The target is a Caulobacter protein of the STY0301 family, possibly a single domain of it: MRRYLLSMIAVGTMMTATAAHAVQMSCPASQKSKALNAASLFDGPPEGMVELRPEEGKEKNGLLRTYWMLGDIHKAGRVPHLVCGYEDGGQVVMKLGKTVRACIRFVRTDKKGASSVFSVRCE

The starting binder is a nanobody of 117 residues: DVQLVESGGGVVQPGGSLRLSCVASGYTVSRLTVGWYRQAPGKEREKVAHINIFGYAYYADSAKGRFTISRDESKNTVYLQMNSLRPEDTAAYYCRAETYKGLDDYWGQGTLVTVSS

Modelled complex:
């Protein structure tokens, strides 16, 4: 959530970006000081469901992008759920409203070959 | 390099129970999607259940209400509790693990379950 219009006369320098018009959801980068390391999307509540297979994007410099298009889920009247996982096993589950059209999941592979999610952006 | 060792198969009467175990090594089980598949004689291998890295379980229709998949991270093990067993549950049962990237599949050797009166 970016902004509200502010009619305040208060003061100081307001370094505002006026604005993105798109609703944007993302996995928090950390939870209770533990880093994001996993994320998946579900076609509805995750209990009892198979997670959606993402489409593969490009890999460059150890960075793999994968993504989901959400339009068919919304058209079917279902609500996509993004599940974010953290190093301690903690989770955040977010419902994605109809204005969210896609999610991009960024995966990095370290020098030992271990892969983890470091960012998810939904637009 | 994930290795999977199944155990717990055997012969039981209809209505009986068995618990299958799948012990993983070479990878932390909480970073794997682990599932159970079965193959009856003359039939195609079919999925029974899985538990994903978030701990959410999926069950095939044939297993719902009778089978429970669970994970014990301290023992690096996934279990399939099978209750109310029927003759049609007779099959070789295989543990399968997928890494989070989904590029590598690992299979156990299988454990035989026979349900007979």
């Amino acid at each position: 959530m970016r902004r509200y219009l502010l009619s305040m006369i208060a003061v100081g320098t307001m370094m505002t970006a006026t604005a993105a018009h798109a609703v944007q959801m993302s996995c928090p980068a950390s939870q209770k000081s533990k880093a994001l390391n996993a994320a998946s999307l579900f076609d509805g509540p995750p209990e009892g469901m198979v997670e959606l297979r993402p489409e593969e994007g490009k890999e460059k410099n150890g960075l793999l992008r994968t993504y989901w298009m959400l339009g068919d889920i919304h058209k079917a009247g279902r609500v996509p759920h993004l599940v974010c996982g953290y190093e301690d096993g903690g989770q955040v589950v977010m419902k994605l409203g109809k204005t969210v059209r896609a999610c991009i999941r960024f995966v990095r592979t370290d020098k030992k070959g271990a892969s983890s999610v470091f960012s998810v952006r939904c637009e | 390099d994930v290795q999977l060792v199944e155990s717990g198969g055997g012969v039981v009467q209809p209505g009986g129970s068995l618990r299958l175990s799948c012990v993983a090594s070479g990878y932390t089980v909480s970073r794997l999607t682990v599932g159970w598949y079965r193959q009856a004689p003359g039939k195609e291998r079919e999925k029974v259940a899985h538990i994903n890295i978030f701990g959410y379980a999926y069950y095939a229709d044939s297993a719902k209400g009778r089978f429970t998949i669970s994970r014990d991270e301290s023992k690096n093990t996934v279990y399939l509790q099978m209750n109310s067993l029927r003759p049609e549950d007779t099959a070789a049962y295989y543990c399968r693990a997928e890494t989070y990237k989904g590029l590598d599949d690992y299979w156990g050797q299988g454990t035989l379950v026979t349900v007979s009166s």

The site lies across several strands of the target and a neighbouring loop. The starting binder's CDR2 meets the target around Ala38, Ser40, Val83 and Gln91, and along the loop from Pro46 to Val50. CDR1 and CDR3 reach the strands carrying target Arg105, Ser115 and Val117. Numbering is sequential along each chain, not an antibody scheme.

No binder here has been made or tested; all structures and outcomes are computed. Each step mutates the parent sequence, the best design so far, and is compared with it. Mutations are always in the binder, and the parent changes only when a step improves on it.

## Step 1: His50Gly + Phe54Ile

Binder His50 rests on target Val50. Binder Phe54 packs against target Ala38, Ala39, Ser40, Val83 and Gln91, and its backbone hydrogen-bonds to Gln91. Is His50Gly + Phe54Ile an upgrade?

Prediction: No, a large downgrade, with no reliable pose. Glycine removes a packing side chain, and isoleucine, branched near the backbone, may fit the patch poorly. Either could be responsible.

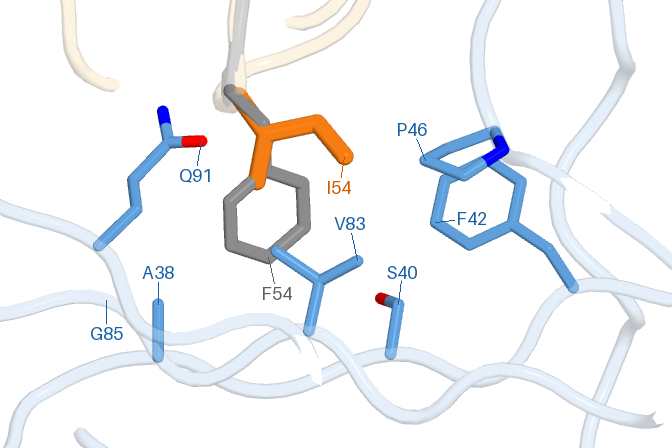
Phe54Ile, overlaid on the parent pose near target Ala38, Ser40 and Val83, with the old side chain gray, the new one orange and target residues blue. Each close-up shows one of several predicted models, with close polar atoms joined by dashes; the text follows the consensus of the predictions, so the two can differ.

## Step 2: Ile53Leu + Tyr58Trp

Binder Ile53 grazes target Ala38, while binder Tyr58 lies against target Val50. Does Ile53Leu + Tyr58Trp damage the interface?

Prediction: Yes, binding likely suffers, and the binder's placement becomes uncertain. Tryptophan may be too bulky beside the target loop, or leucine may reshape CDR2.

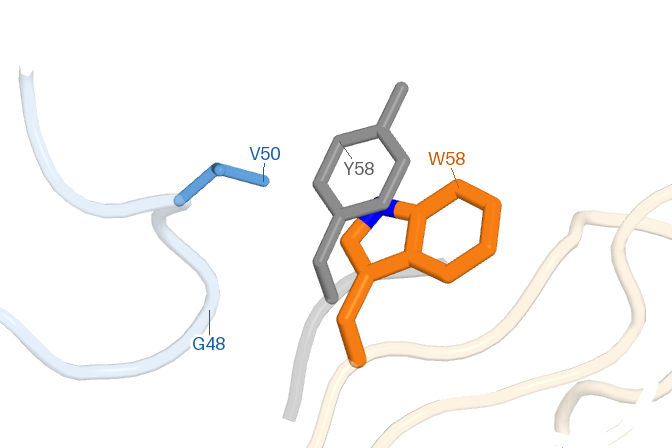
Tyr58Trp beside target Gly48 and Val50.

## Step 3: Asn52Trp + Tyr100Trp

Binder Asn52 brushes target Phe42 and Glu51. Binder Tyr100 packs on target Ala38, Arg105 and Val117, hydrogen-bonding to Arg105 and the Ala39 backbone. Does Asn52Trp + Tyr100Trp strengthen binding?

Prediction: No, binding gets much weaker, and no convincing pose emerges. The larger rings may crowd the interface, and position 100 loses its hydroxyl.

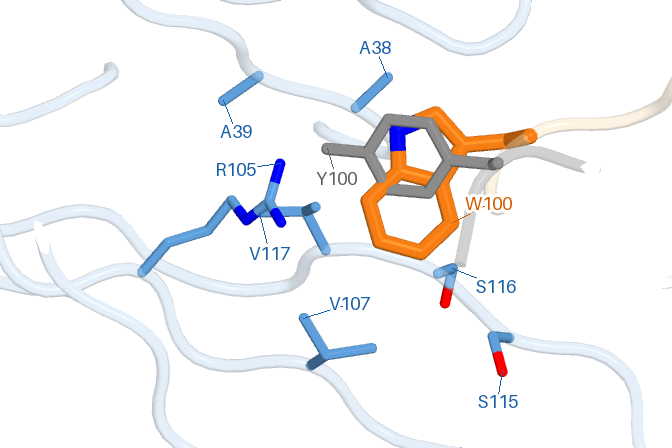
Tyr100Trp among target Ala38, Arg105 and Val117.

## Step 4: Tyr58Glu + Tyr100Leu

Binder Tyr58 covers target Val50, and binder Tyr100 bridges target Ala38, Arg105 and Val117. Is Tyr58Glu + Tyr100Leu harmful or helpful?

Prediction: Neither, apparently, so the parent stays. Glu58 only skims target Val50 and Glu51. Leu100 packs on target Ser115, Ser116 and Val117, and its backbone bonds to Arg105. CDR2 loses contacts with the target loop, while CDR1 gains hydrogen bonds to the target backbone. These changes may cancel, and neither tyrosine seems indispensable.

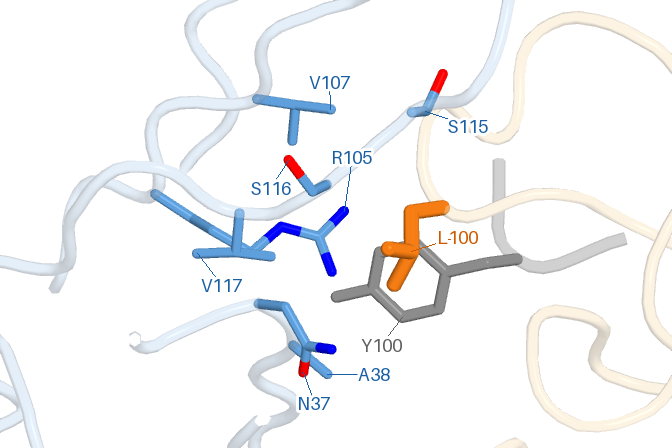
Tyr100Leu near target Arg105, Ser115 and Val117.

## Step 5: Arg31Lys + Phe54Pro

Binder Arg31 hydrogen-bonds to the backbone of target Ser115, and binder Phe54 fills the patch around target Val83. Is Arg31Lys + Phe54Pro an upgrade?

Prediction: No, a large downgrade, without a dependable pose. Lysine keeps the charge but has less reach. Proline covers less surface and constrains the backbone, which could disturb the bond to target Gln91.

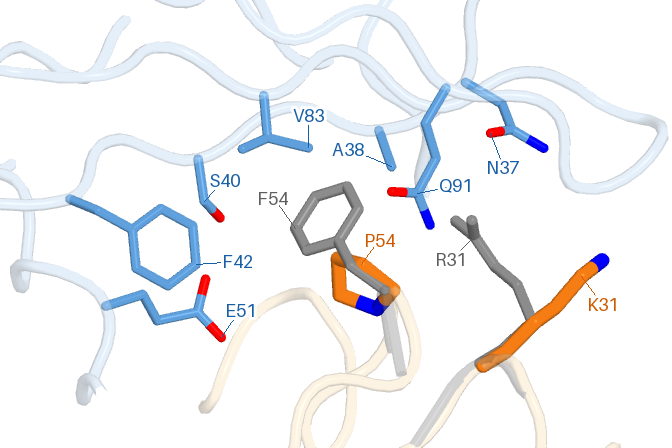
Arg31Lys + Phe54Pro, overlaid on the parent pose near target Asn37, Ser40 and Val83.

## Step 6: Lys101Asp + Leu103Ile

Binder Lys101 lightly touches target Glu59, Leu64, Thr109 and Ser115; binder Leu103 grazes target Glu56. Is the interface damaged by Lys101Asp + Leu103Ile?

Prediction: Yes, binding likely suffers, and the pose is unresolved. Aspartate brings negative charge toward the target's glutamates, so repulsion is plausible, though Leu103Ile may contribute.

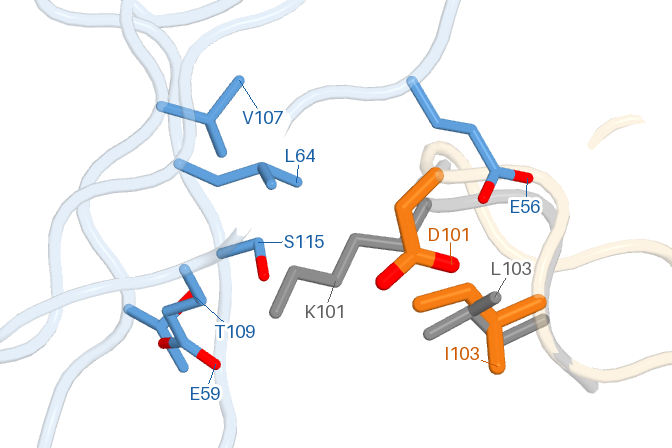
Lys101Asp + Leu103Ile near target Glu56, Glu59 and Leu64.

## Step 7: Tyr56Phe + Gly102Pro

Binder Tyr56 packs on target Pro46, Glu47 and Val83 and hydrogen-bonds to Gln91. Binder Gly102 makes no lasting contact. Does Tyr56Phe + Gly102Pro strengthen binding?

Prediction: Yes, it strengthens binding, and both mutations enter the parent sequence. Phe56 gives up the hydrogen bond but keeps the packing and adds target Phe42. Pro102 settles against target Glu56, and binder Tyr27 engages target Ala114 and Ser115. Hydrogen bonds to target Gly48 and Arg105 disappear. A plain ring may suit this largely nonpolar patch, and proline may steady CDR3.

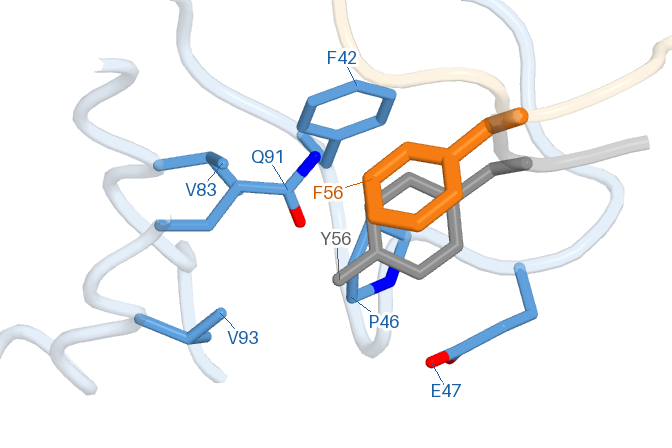
Tyr56Phe among target Phe42, Pro46, Val83 and Gln91.

## Step 8: Phe54Tyr + Pro102Thr

Binder Phe54 now touches target Phe42 as well as the Val83 patch, and binder Pro102 leans on target Glu56. Is Phe54Tyr + Pro102Thr harmful or helpful?

Prediction: Very harmful, apparently, with no trustworthy pose. The added hydroxyl may lack room or a bonding partner, and threonine gives up proline's rigidity.

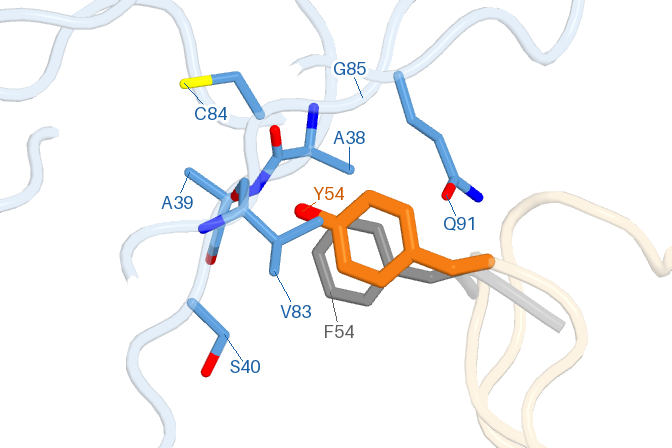
Phe54Tyr, overlaid on the parent pose near target Ala38, Val83 and Gly85.

## Step 9: Tyr27Lys + Phe54Leu

Binder Tyr27 packs on target Ala114 and bonds to the Ser115 backbone. Binder Phe54 spans target Ala38 to Ser40, Phe42, Val83 and Gln91. Is Tyr27Lys + Phe54Leu an upgrade?

Prediction: Yes, an upgrade, and this becomes the parent sequence. Lys27 merely brushes target Gly113. Leu54 stops packing on target Phe42 and Gln91 but keeps the rest, including the backbone bond. Binder Tyr100 loses its bond to target Ala39, while binder Thr33 and His50 gain bonds to target Glu51, and binder Asn52 to target Ser40. The smaller leucine may let these polar neighbours approach, though its effect is not isolated.

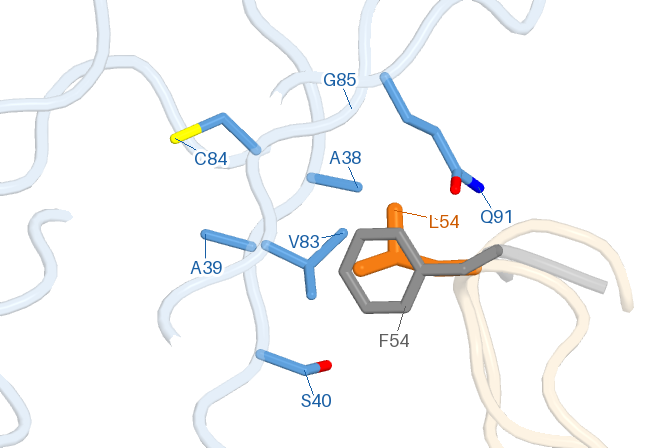
Phe54Leu against target Ala38, Ser40 and Val83.

## Step 10: Tyr100Val + Lys101Phe

In this parent, binder Tyr100 packs on target Arg105, Val107, Ser115 and Val117, with hydrogen bonds to Asn37 and Arg105. Binder Lys101 touches target Glu56 and Leu64 and forms a salt bridge with Glu59. Does Tyr100Val + Lys101Phe damage the interface?

Prediction: Yes, binding likely suffers badly, and no clear pose remains. Valine may be too short to span the strands, and phenylalanine offers target Glu59 no polar partner.

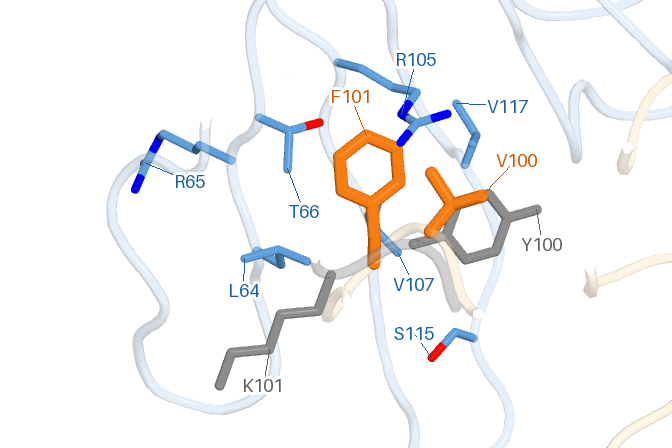
Tyr100Val + Lys101Phe, overlaid on the parent pose near target Leu64, Arg105 and Val117.

## Step 11: Glu98Val + Tyr100Gly

Binder Glu98 forms a salt bridge with target Arg53, and binder Tyr100 lies across the strands at target Arg105 and Val117. Does Glu98Val + Tyr100Gly strengthen binding?

Prediction: No, binding gets much weaker, with no settled placement. Removing both a charge pair and a broad packing surface probably leaves CDR3 little to hold.

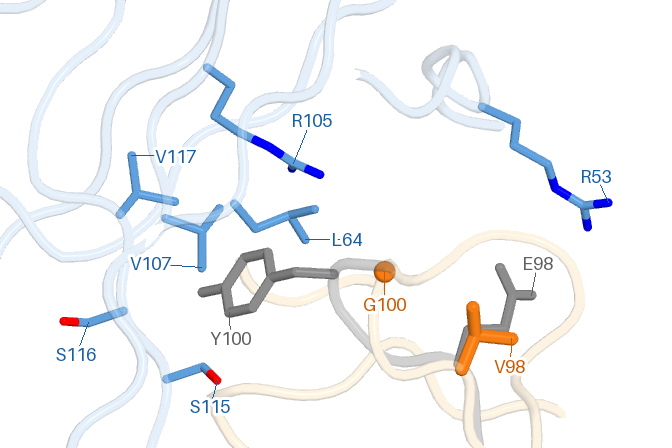
Glu98Val + Tyr100Gly, overlaid on the parent pose near target Arg53, Arg105 and Val117.

## Step 12: Thr99Gly + Lys101Asp

Binder Thr99 has no persistent target contact, while binder Lys101 pairs with target Glu59. Is Thr99Gly + Lys101Asp harmful or helpful?

Prediction: Very harmful, apparently, and the pose is uncertain. Aspartate features in a second setback, supporting the idea of charge repulsion. Glycine may also loosen CDR3.

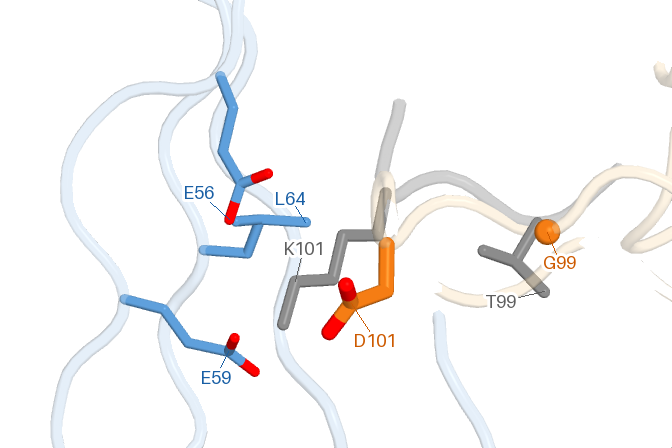
Thr99Gly + Lys101Asp, overlaid on the parent pose near target Glu56, Glu59 and Leu64.

## Step 13: Ile53Val + Tyr58Ala

Binder Ile53 skims target Ala38 to Ser40, and binder Tyr58 packs on target Met49 and Val50. Is Ile53Val + Tyr58Ala an upgrade?

Prediction: No, a large downgrade. Val53 just reaches target Ala38, and Ala58 hardly meets target Met49. Binder Tyr59 picks up that methionine, but binder His50 leaves target Val50 and binder Thr33 loses target Glu51. Reduced packing may matter, yet Glu58 made little contact in step 4 without a net cost, so the contacts explain this only partly.

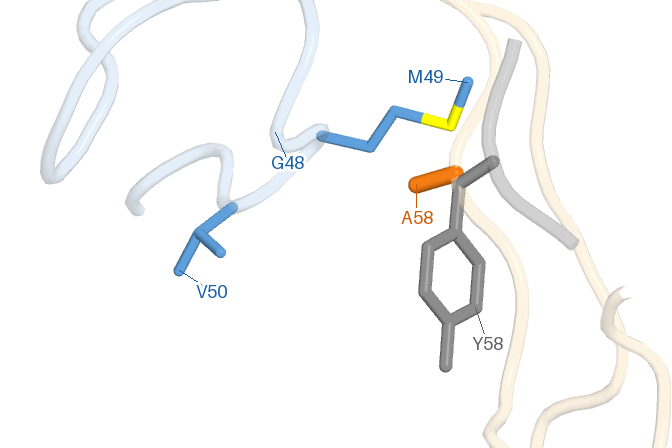
Tyr58Ala beside target Gly48, Met49 and Val50.

## Step 14: Arg31Thr + Phe56Val

Binder Arg31 bonds to the target Ser115 backbone, and binder Phe56 sits against target Phe42, Pro46, Val83 and Gln91. Does the interface suffer from Arg31Thr + Phe56Val?

Prediction: Yes, binding likely suffers severely, with no credible pose. Both replacements are much shorter and may fail to reach their partners.

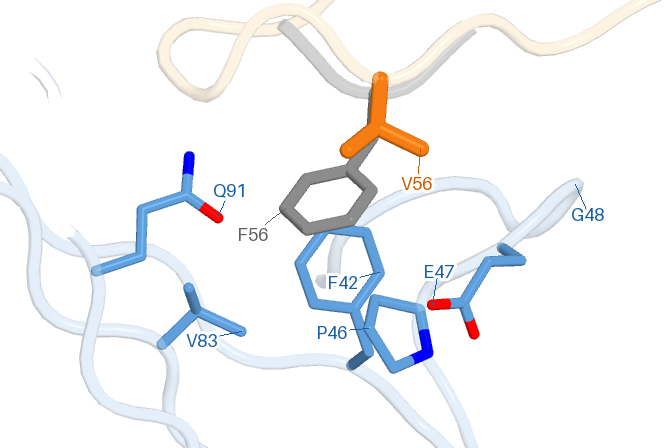
Phe56Val, overlaid on the parent pose near target Phe42, Pro46 and Val83.

## Step 15: Leu54Phe + Lys101Glu

Binder Leu54 covers target Ala38 to Ser40 and Val83; binder Lys101 has its salt bridge to target Glu59. Does Leu54Phe + Lys101Glu strengthen binding?

Prediction: No, binding gets much weaker. Phe54 adds packing on target Phe42, Gly85 and Gln91, but binder Asn52 loses its bond to target Ser40. Glu101 pairs with target Arg105 and touches Val107, yet sits near the like-charged target Glu56, and binder Tyr100 no longer packs on Arg105. Since earlier parents carry Phe54, the charge reversal is the likelier cause of so large a drop.

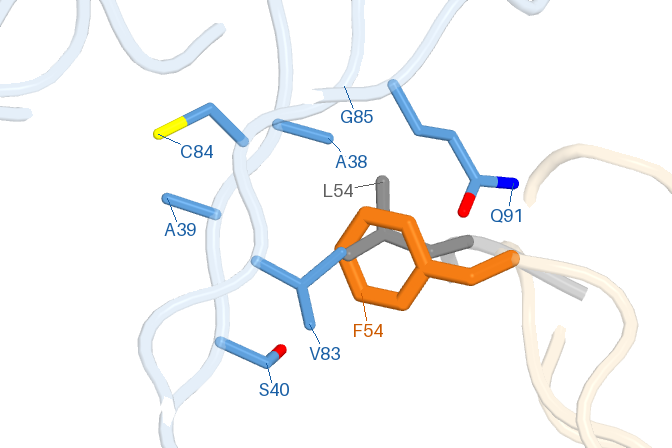
Leu54Phe near target Ala38, Val83, Gly85 and Gln91.

## Step 16: Phe56Leu + Glu98Trp

Binder Phe56 occupies the patch at target Phe42 and Pro46, and binder Glu98 pairs with target Arg53. Is Phe56Leu + Glu98Trp harmful or helpful?

Prediction: Very harmful, apparently, and the binder cannot be placed reliably. Leucine lacks the flat ring that may suit this patch, and tryptophan cannot form the salt bridge.

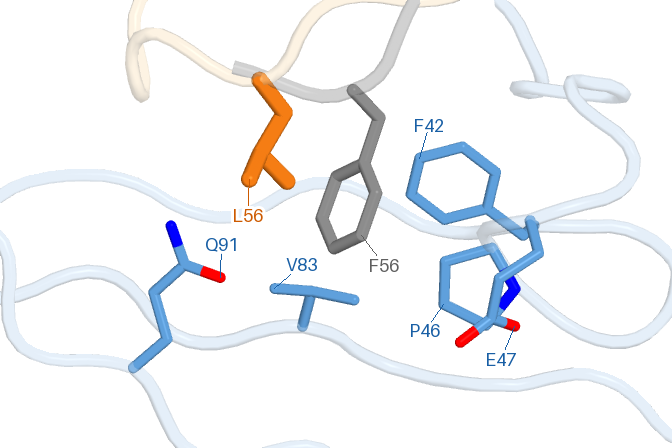
Phe56Leu among target Phe42, Pro46 and Val83.

## Step 17: Ala57Leu + Lys101His

Binder Ala57 grazes target Gly48 and Met49. Binder Lys101 packs on target Glu56 and Leu64 while pairing with Glu59. Is Ala57Leu + Lys101His an upgrade?

Prediction: Yes, an upgrade, and both mutations are kept. Leu57 makes a backbone-to-backbone hydrogen bond with target Gly48. His101 hydrogen-bonds to target Glu59 and still packs on Leu64. Binder Thr99 gains a bond to target Ser115, and binder Tyr100 regains target Ala38 and Ala39, although contacts elsewhere with target Glu51, Pro54 and Gln91 are lost. Histidine may satisfy the glutamate while letting CDR3 sit better, but the credit cannot be divided between the mutations.

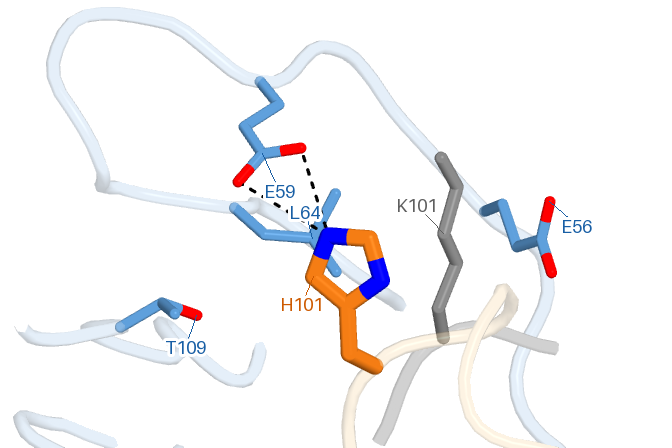
Lys101His near target Glu56, Glu59 and Leu64.

## What this target wants

The best design overall comes from step 17: DVQLVESGGGVVQPGGSLRLSCVASGKTVSRLTVGWYRQAPGKEREKVAHINILGFLYYADSAKGRFTISRDESKNTVYLQMNSLRPEDTAAYYCRAETYHPLDDYWGQGTLVTVSS

It carries Tyr27Lys + Phe54Leu + Tyr56Phe + Ala57Leu + Lys101His + Gly102Pro. It is predicted to bind far better than the start, with moderate confidence in the modelled interface.

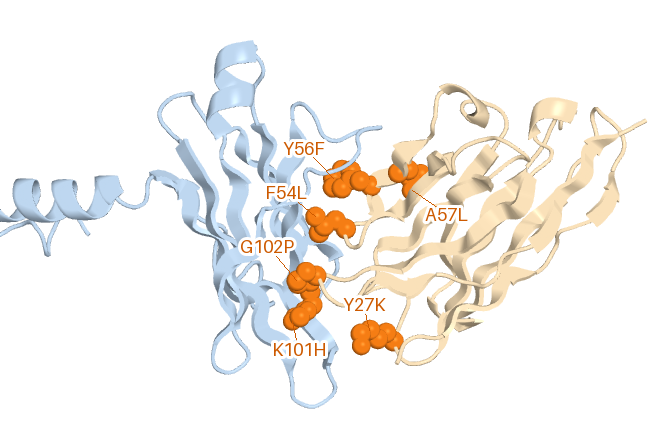
The final complex, with the target pale blue, the binder pale orange and side chains that differ from the start as orange spheres.

Mutations come in pairs throughout, so preferences at single positions are inferences. In CDR2, the predictions favor a nonpolar core: leucine at 54, or else phenylalanine, against target Ala38 to Ser40 and Val83, and phenylalanine at 56 against target Phe42 and Pro46. Around it, binder His50 and Asn52 hydrogen-bond to target Glu51 and Ser40, the Leu57 backbone meets target Gly48, and binder Tyr58 covers target Met49 and Val50.

In CDR3, they favor glutamate at 98 for target Arg53, and a sizeable side chain at 100, tyrosine or possibly leucine, near target Val117. Position 101 suits a hydrogen-bond donor, histidine or lysine, facing target Glu59, followed by proline at 102. In CDR1, binder Arg31 and Lys27 reach the target backbone at Ser115 and Gly113.

The predictions argue against acids or phenylalanine at binder position 101; isoleucine, proline or tyrosine at 54; aliphatic replacements at 56; and tryptophan, valine or glycine at 100. They also discourage giving up binder Arg31 or Glu98.